The target was the bacterial Fe-S cluster assembly protein SufE.

Target sequence: MEETISRYKEDFDLFPTANDKLEYIFDLGKKHTTLPEEEKNDETFVEGCASAAWLVGKCKDGRLVLRGEGTSEMAKGMLTLLLDIFNNRTPDEILTFDPEKLHEMGVIELLSPVRQQSLEAFLNKVYAYAKRCKEKEIPNES

Starting antibody Fv, with VH and VL each numbered sequentially: VH: EVKLEESGGGLVQPGGSMKLSCVASGFTSNVVFINWVRQSPEKGLEWVAEIQTWYSPGVTYYAESVKGRFTISSDKSKRSVYLQMNNLRAEDTGIYFCSLLQNRVLYWGQGTLVTVSS VL: QAVVTQESALTTSPGETVTLTCRSSTGFDGNPDDLNWVQEKPDHLFTGLIGGINNRAPGVPARFSGSLIGDKAALTITGAQTDDEAIYFCALYYGNSWVFGGGTKLTVL

Computed backbone of the complex, before any changes:
Amino acid sequence: MEETISRYKEDFDLFPTANDKLEYIFDLGKKHTTLPEEEKNDETFVEGCASAAWLVGKCKDGRLVLRGEGTSEMAKGMLTLLLDIFNNRTPDEILTFDPEKLHEMGVIELLSPVRQQSLEAFLNKVYAYAKRCKEKEIPNES
Amino acid sequence: EVKLEESGGGLVQPGGSMKLSCVASGFTSNVVFINWVRQSPEKGLEWVAEIQTWYSPGVTYYAESVKGRFTISSDKSKRSVYLQMNNLRAEDTGIYFCSLLQNRVLYWGQGTLVTVSS
Amino acid sequence: QAVVTQESALTTSPGETVTLTCRSSTGFDGNPDDLNWVQEKPDHLFTGLIGGINNRAPGVPARFSGSLIGDKAALTITGAQTDDEAIYFCALYYGNSWVFGGGTKLTVL
Repeated sequence: MEETISRYKEDFDLFPTANDKLEYIFDLGKKHTTLPEEEKNDETFVEGCASAAWLVGKCKDGRLVLRGEGTSEMAKGMLTLLLDIFNNRTPDEILTFDPEKLHEMGVIELLSPVRQQSLEAFLNKVYAYAKRCKEKEIPNES
Repeated sequence: EVKLEESGGGLVQPGGSMKLSCVASGFTSNVVFINWVRQSPEKGLEWVAEIQTWYSPGVTYYAESVKGRFTISSDKSKRSVYLQMNNLRAEDTGIYFCSLLQNRVLYWGQGTLVTVSS
Repeated sequence: QAVVTQESALTTSPGETVTLTCRSSTGFDGNPDDLNWVQEKPDHLFTGLIGGINNRAPGVPARFSGSLIGDKAALTITGAQTDDEAIYFCALYYGNSWVFGGGTKLTVL
């Protein structure tokens, strides 16, 4: 996770202005994938985002596999970035991650307040999936 | 439901100091944007200060008219935000509200009156 | 600095549809998500109505709706009620601060 964040920091540091950094986020969104319509429902909906978005998480071999779809250009770019950081990690890696480390990339503070809170909504959904994945690894004793 | 309760207002002389408190409840977000906004007959609604956090103690911003005199701070464990006001002036008179951004909407407290007068 | 401009006063009648407008000197290009509509009733009772274009706060009646009309933001009250008589503020986040309009006093006769 931290190596991926450091790589993005190096990429964003190549851009001299806030607008150039935001354009790089839009360019990341060109890699954005979509979800089948049957996977876009109340269970996968990301509650609290400014624009509609969906996140699917499945536990495979002790790792969380994530897929998502956003509807705005900013959401598509940010989703691409966040999936690159969080996809295919163990539940413990995700649940012990310090979210403040995302600020090391130098772009979170460029987002509006509403978009920063939308990012938290994505993170909360990822954490919820990670907790479910971890519970499948813990014996049921109670 | 989000609830905000301001306190600490009253009468103070020019050059004096006062500390306002805001207790905020009913939110669970760790990404928090809380503002002080004041209302006066002369200026209407005027933004004063903001504290924002990202899972840790936060960044602050101030209106130019209060920079160097006012300090916004928070105590996350008490769900409280404070506005320390120093070197108060007559033009600081007004009703002070704390406001919290949640799900794109601003939530408001009842306000606390600050009167700066001889 | 951003300047937010609103009608100073509007009058309507119960059952009528009324639209309040909001203009920003910076425009609404690319970021209407930080737009807010706020209602003030006596005695200084402030209630957030709508965030962004049309995201109603919980408990706000469906007769309140938001939209963009040309270069303006709009608050529409469909079937106004006598207790909708209030002052309505438009607010915009710009330059790490909230900027408020002067407010529109709505009278319902």

All structures and outcomes below were computed with a structural model and remain unverified by experiment.

## Candidate 1

The edits VH N30K and VH Y55F were together predicted to be neutral. VH Lys30 kept the asparagine's backbone hydrogen bond to SufE Glu120, a type of bond that need not depend on the side chain. VH Tyr55 had rested against SufE Pro99, whereas the phenylalanine met SufE Ile108, exchanging one nonpolar contact for another. The starting Fv remained the working design.

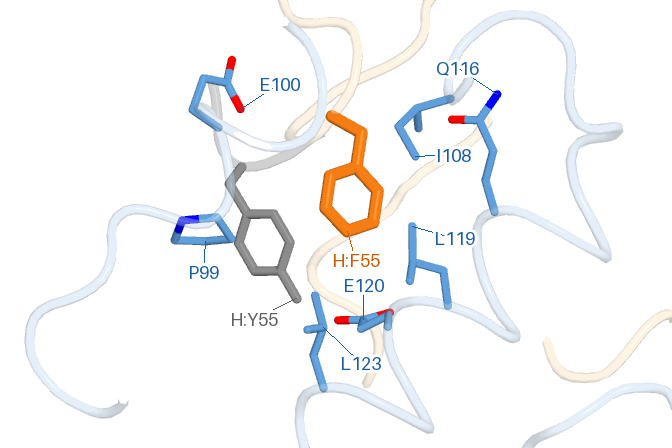
VH Y55F near SufE Pro99 and Ile108, with the old binder laid onto the new pose, the old side chain in gray, the new one in orange and target residues in blue. Here and below, any dashes link polar atoms that lie close in one sampled model; the text counts only contacts that most of the models share.

## Candidate 2

Combining VH R104D with VL D33S was predicted to weaken binding. VH Arg104 had lain against SufE Ala50 and Val114 and hydrogen-bonded to the Ala50 backbone; the shorter aspartate reached only Val114. VL Ser33 preserved its predecessor's contact with SufE Val114, and VH Ser56 gained a backbone hydrogen bond to SufE Glu100. Losing the hold on Ala50 may have mattered, but the edits were not tested separately. Both were discarded.

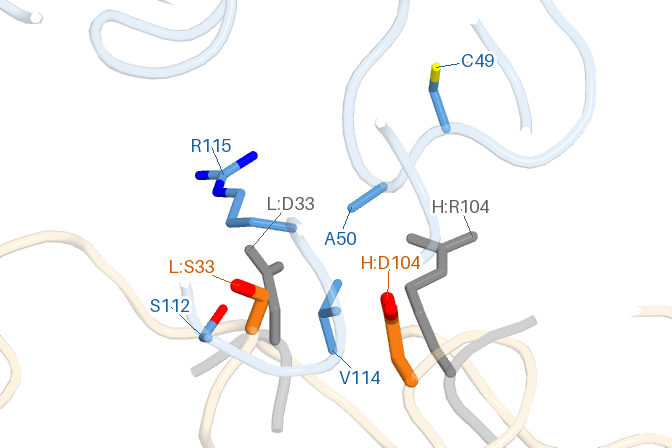
VH R104D and VL D33S beside SufE Ala50, Val114 and Arg115.

## Candidate 3

VH P57T with VL D33L was predicted to boost binding greatly. VH Pro57 had made no stable contact, whereas threonine leaned on SufE His103 and hydrogen-bonded to SufE Glu100 through both backbone and side chain. Threonine offers a hydroxyl and a backbone NH, both of which proline lacks. Nearby, VH Ser56 gained a backbone hydrogen bond to the same glutamate, and VH Trp54 gained contact with SufE Pro99 and Leu102.

VL Leu33 kept the contact with SufE Val114 and added Ala50, while VH Val31 lost its backbone bond to SufE Glu120. A better-seated CDR-H2 loop was a plausible explanation, although neither edit could be credited alone. Both entered the working design.

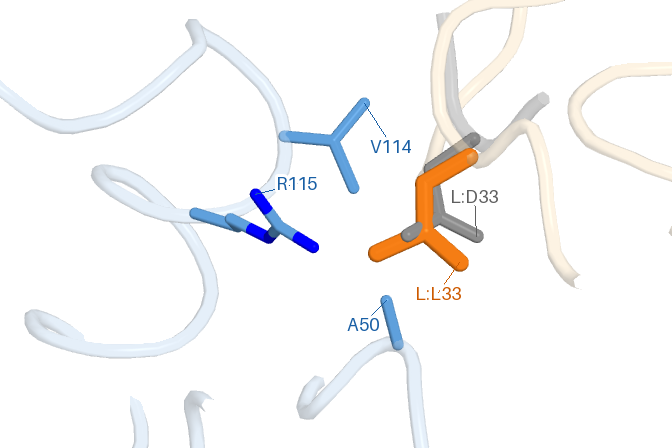
VL D33L beside SufE Ala50, Val114 and Arg115.

## Candidate 4

The single edit VH R104Q was predicted to leave binding essentially unchanged. Glutamine gave up the arginine's hydrogen bond to the SufE Ala50 backbone but still lay against Ala50 and Val114, and VH Tyr55 picked up SufE Leu123. This suggested that neither the positive charge nor that bond was essential. The working design kept its arginine.

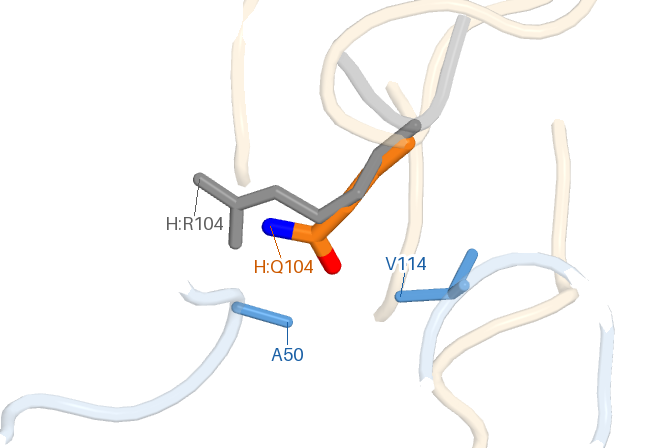
VH R104Q with SufE Ala50 and Val114.

## Candidate 5

VH F33V was predicted to improve binding. The phenylalanine had spanned SufE Pro113, Gln116 and Gln117, while valine touched only Pro113. VH Gln52, however, formed a new hydrogen bond to SufE Gln116, perhaps because removing the ring made room for a polar partner. The gain came even though VL Leu33 and VL Asp34 lost close contact with SufE Val114, including the aspartate's hydrogen bond to its backbone. The edit was carried forward.

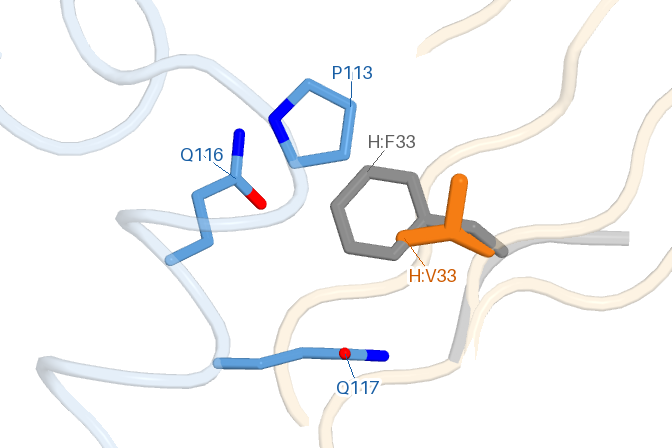
VH F33V with SufE Pro113, Gln116 and Gln117.

## Candidate 6

Introducing VL G30D was predicted to be neutral. Neither glycine nor aspartate engaged SufE consistently from this CDR-L1 position, so the added carboxylate had no evident partner. The edit was not kept.

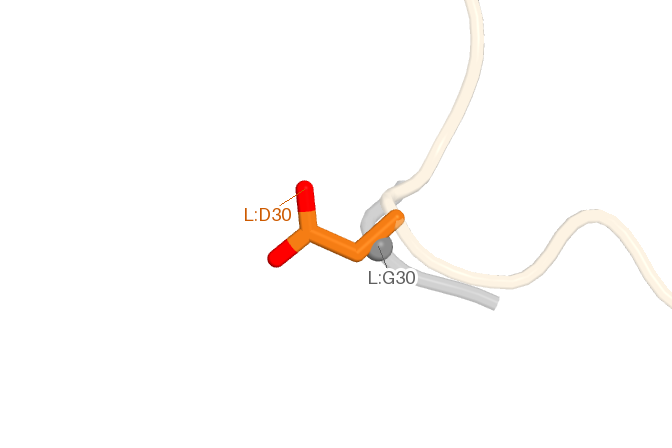
VL G30D, with no SufE residue close enough to be drawn.

## Candidate 7

When VL G30D was paired with VL L33E, binding was predicted to stay about the same. VL Asp30 made a backbone hydrogen bond to SufE Arg115 that the glycine had lacked, and VL Glu33 sat against SufE Ala50 as leucine had. The extra bond brought no apparent advantage, and the working design stood.

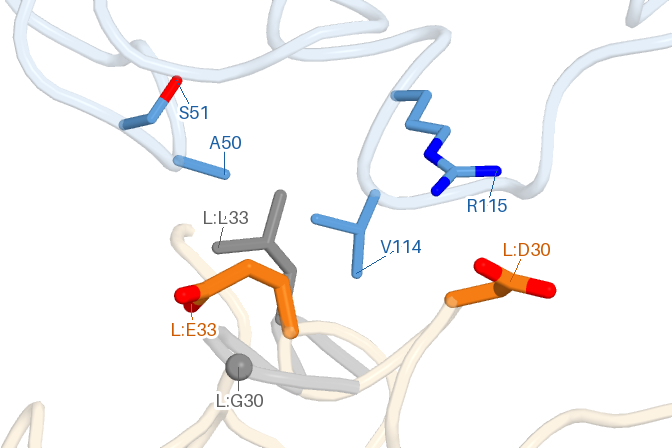
VL L33E and VL G30D near SufE Ala50, Ser51, Val114 and Arg115.

## Candidate 8

VL D34K was predicted to be strongly deleterious. VL Asp34 had only grazed SufE Ser112 and Val114, yet with lysine the Fv could no longer be placed reliably on the target. No new contacts could therefore explain the result. One possibility was that a longer, positive side chain was poorly accommodated near SufE Arg115. The aspartate was retained.

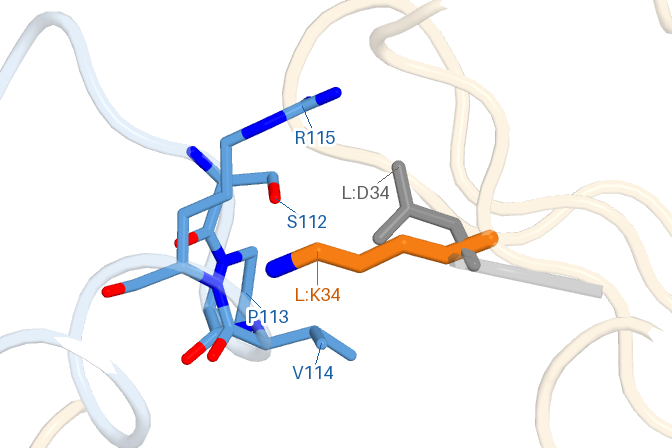
VL D34K laid onto the earlier design's pose, near SufE Ser112, Pro113, Val114 and Arg115.

## Candidate 9

Together, VH R104Q and VL L33E were predicted to have little effect on binding. VH Gln104 still touched SufE Ala50 but lost the hydrogen bond there and the contact with Val114. At VL position 33, the glutamate met SufE Val114 instead of Ala50 and formed a salt bridge with SufE Arg115, which also bonded to the backbone of VL Gly30. Gains and losses may have offset each other, and neither edit was adopted.

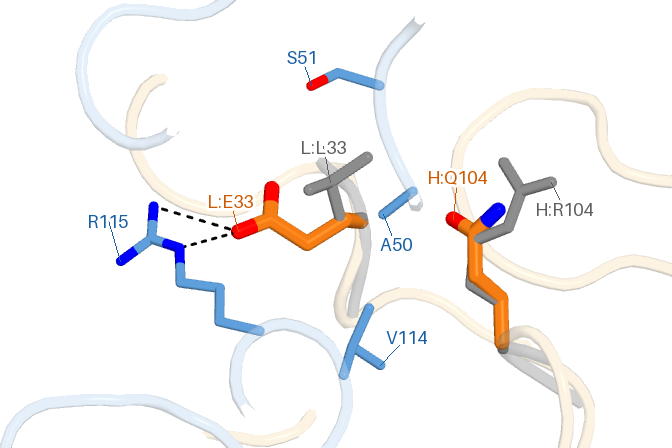
VL L33E and VH R104Q around SufE Ala50, Val114 and Arg115.

## Candidate 10

The pair VH V105I and VL L33E was predicted to be neutral. VH position 105, in CDR-H3, had no lasting contact with the target as either residue, and VL Glu33 took over the leucine's contact with SufE Ala50. A backbone hydrogen bond appeared between VH Asn103 and SufE Gln117 without evident benefit. The working design was unchanged.

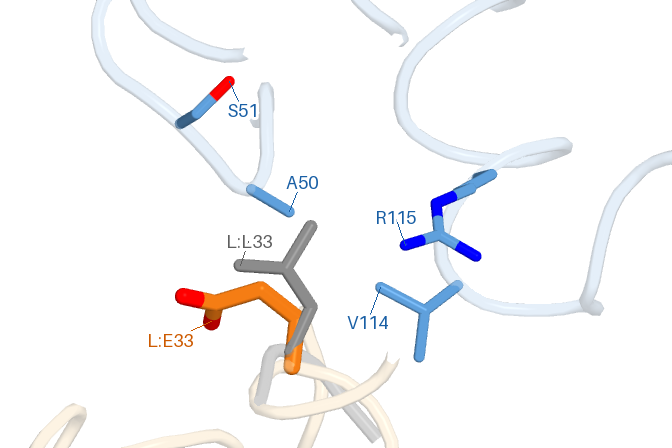
VL L33E near SufE Ala50, Ser51, Val114 and Arg115.

## Candidate 11

VH S29N combined with VL D34H was predicted to impair binding. VH Asn29 kept the serine's hydrogen bond to SufE Glu120 and also pressed against that residue, while VH Val31 regained its backbone bond there. VL His34 contacted and hydrogen-bonded to SufE Ser112, which the aspartate had only brushed.

These added contacts did not explain the decline. Together with the lysine result, it hinted that VL position 34 suited a small acidic residue, although the VH edit could also have been responsible. Both edits were dropped.

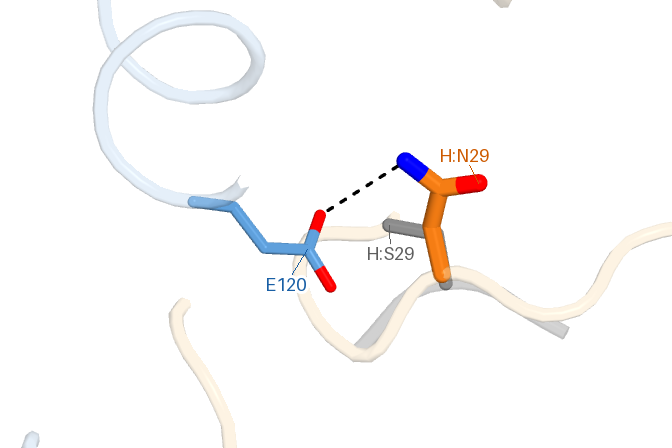
VH S29N beside SufE Glu120.

## Candidate 12

With VH Q102V and VL D29G, binding was predicted to remain much as it was. VH position 102 only skimmed SufE Gln117 before and after, and VL position 29 had no persistent partner in either form. VH Leu101 gained contact with SufE Gln117, but the edited sites themselves appeared peripheral. Neither edit was retained.

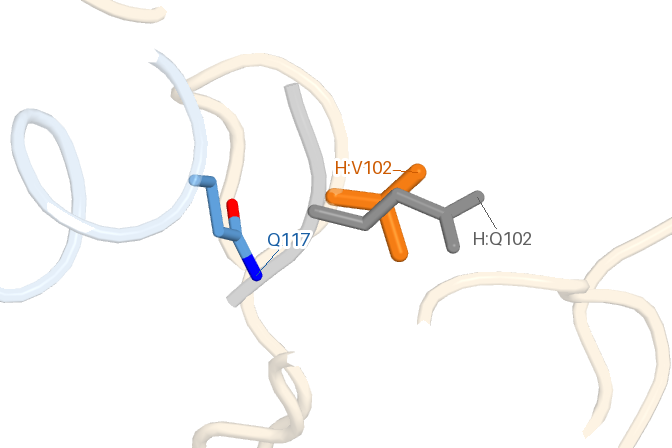
VH Q102V beside SufE Gln117.

## Candidate 13

The edits VH V31Q and VH V59I were predicted to diminish binding sharply. VH Val31 had nestled among SufE Gln116, Gln117 and Glu120, with a backbone hydrogen bond to Gln117. Glutamine kept that bond and added a side-chain bond to Gln116 and a backbone bond to Glu120, but stayed closely packed only with Gln117. VH Ile59 lost the valine's contact with SufE Glu109, and VH Trp54 lost SufE Leu102.

The larger side chains may have disturbed a close fit that extra hydrogen bonds could not replace. Their separate effects were unknown, and both valines stayed.

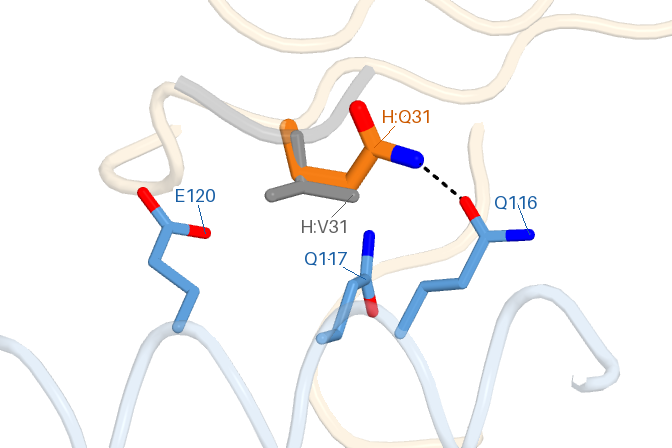
VH V31Q against SufE Gln116, Gln117 and Glu120.

## Candidate 14

On its own, VL L33E was predicted to be neutral. Glutamate met SufE Ala50 just as leucine did, presumably through the nonpolar stem of its side chain. The position thus did not seem to require a fully hydrophobic residue. Leucine remained in the working design.

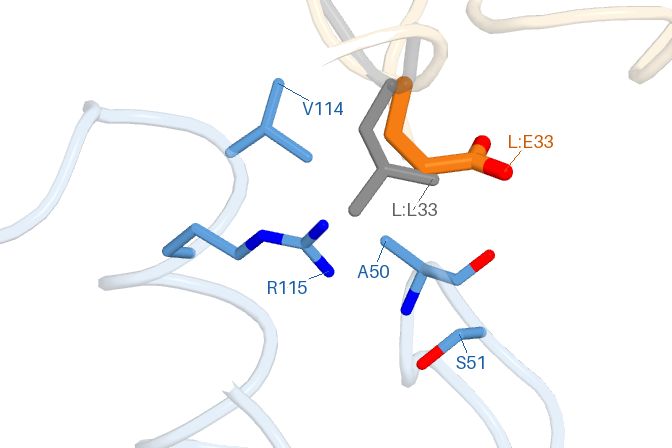
VL L33E with SufE Ala50, Ser51, Val114 and Arg115.

## Candidate 15

VH S56I was predicted neither to strengthen nor to weaken binding appreciably. The serine had hydrogen-bonded to SufE Glu100 through both backbone and hydroxyl. Isoleucine preserved the backbone bond and rested against the glutamate, suggesting that the hydroxyl was replaceable. The edit was not carried forward.

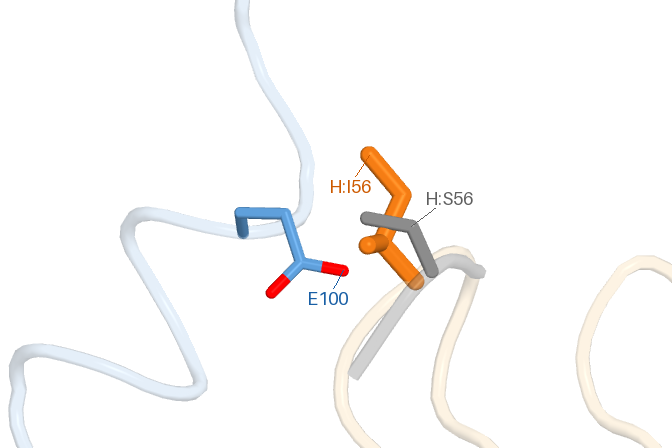
VH S56I beside SufE Glu100.

## Candidate 16

At the same position, VH S56K was predicted to make little difference. Like isoleucine, lysine kept the backbone bond to SufE Glu100 and replaced the hydroxyl's bond with simple contact. No salt bridge appeared despite the opposite charges, consistent with this position acting mainly through its backbone. Serine was kept.

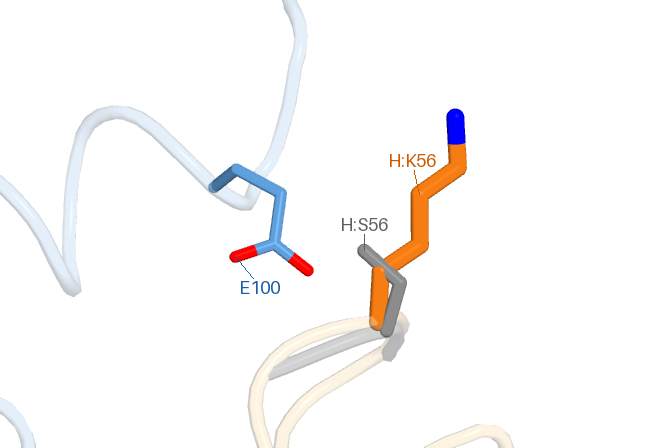
VH S56K beside SufE Glu100.

## Candidate 17

Pairing VH L101T with VL L33Q was predicted to weaken binding severely. VH Leu101 had covered SufE Pro113 and Val114; the smaller, more polar threonine lost Val114 while keeping Pro113 and the backbone bond to SufE Gln117. VL Gln33 still touched SufE Ala50.

Contacts also shifted in CDR-H2. VH Trp54 lost SufE Pro99 and Glu100, and VH Thr57 lost its backbone bond to Glu100, while VH Tyr55 met that glutamate and VH Tyr61 bonded to the backbone of SufE Glu109. Because VL position 33 had tolerated glutamate, the VH edit was the likelier cause, though it was not isolated. Neither edit was adopted.

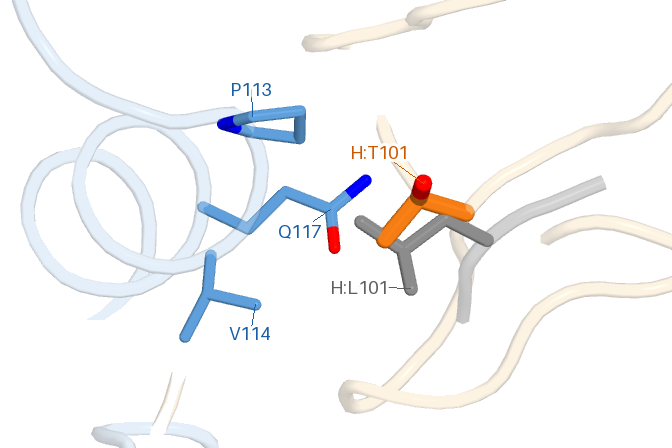
VH L101T with SufE Pro113, Val114 and Gln117.

## Final design

The best design overall was candidate 5, which carried VH F33V, VH P57T and VL D33L. Together, these edits were predicted to improve binding greatly over the starting Fv.

Final sequence: VH: EVKLEESGGGLVQPGGSMKLSCVASGFTSNVVVINWVRQSPEKGLEWVAEIQTWYSTGVTYYAESVKGRFTISSDKSKRSVYLQMNNLRAEDTGIYFCSLLQNRVLYWGQGTLVTVSS VL: QAVVTQESALTTSPGETVTLTCRSSTGFDGNPLDLNWVQEKPDHLFTGLIGGINNRAPGVPARFSGSLIGDKAALTITGAQTDDEAIYFCALYYGNSWVFGGGTKLTVL

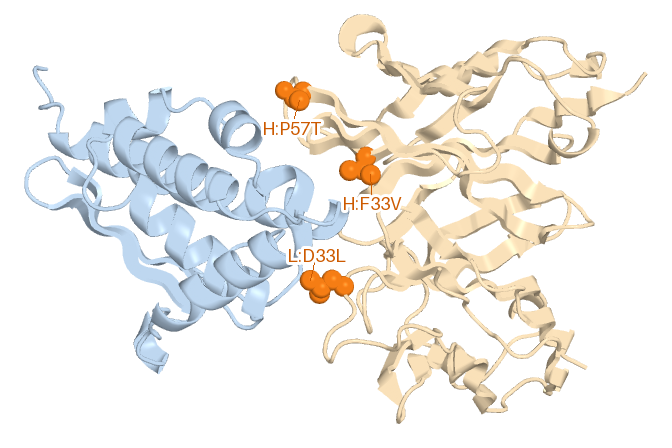
The final complex, with SufE in pale blue, the Fv in pale orange and the side chains that differ from the start as orange spheres.

## What the predictions favored

The modelled interface was carried mainly by VH. In CDR-H2, the large aromatic VH Trp54 lay against a largely nonpolar SufE patch that included Pro99, Leu102, Ile108, Leu119 and Leu123, although this tryptophan was never varied. Beside it, the favored design had a small hydrogen-bonding residue, VH Thr57, facing SufE Glu100 and His103. VH position 56 accepted very different side chains, all of which kept the backbone bond to Glu100.

Along SufE Pro113 to Glu120, the predictions favored compact nonpolar side chains: valine at VH 31 and 33, and leucine at VH 101. Hydrogen bonds surrounded them, from VH Ser29 and Asn30 to SufE Glu120, from VH Gln52 to SufE Gln116, and from the VH Val31 and Leu101 backbones to SufE Gln117. VL Tyr93 covered SufE Ser112 and Pro113. Near SufE Ala50, reach appeared to matter more than charge, since arginine or glutamine served at VH 104 and leucine or glutamate at VL 33.

The predictions argued most directly against lysine in place of VL Asp34 and a bulky phenylalanine at VH 33. Paired edits also cautioned against enlarging VH Val31 or Val59, shortening VH Leu101, and placing aspartate at VH 104. Added hydrogen bonds or a salt bridge did not guarantee stronger predicted binding, and preserving the close fit of the VH loops appeared to matter more.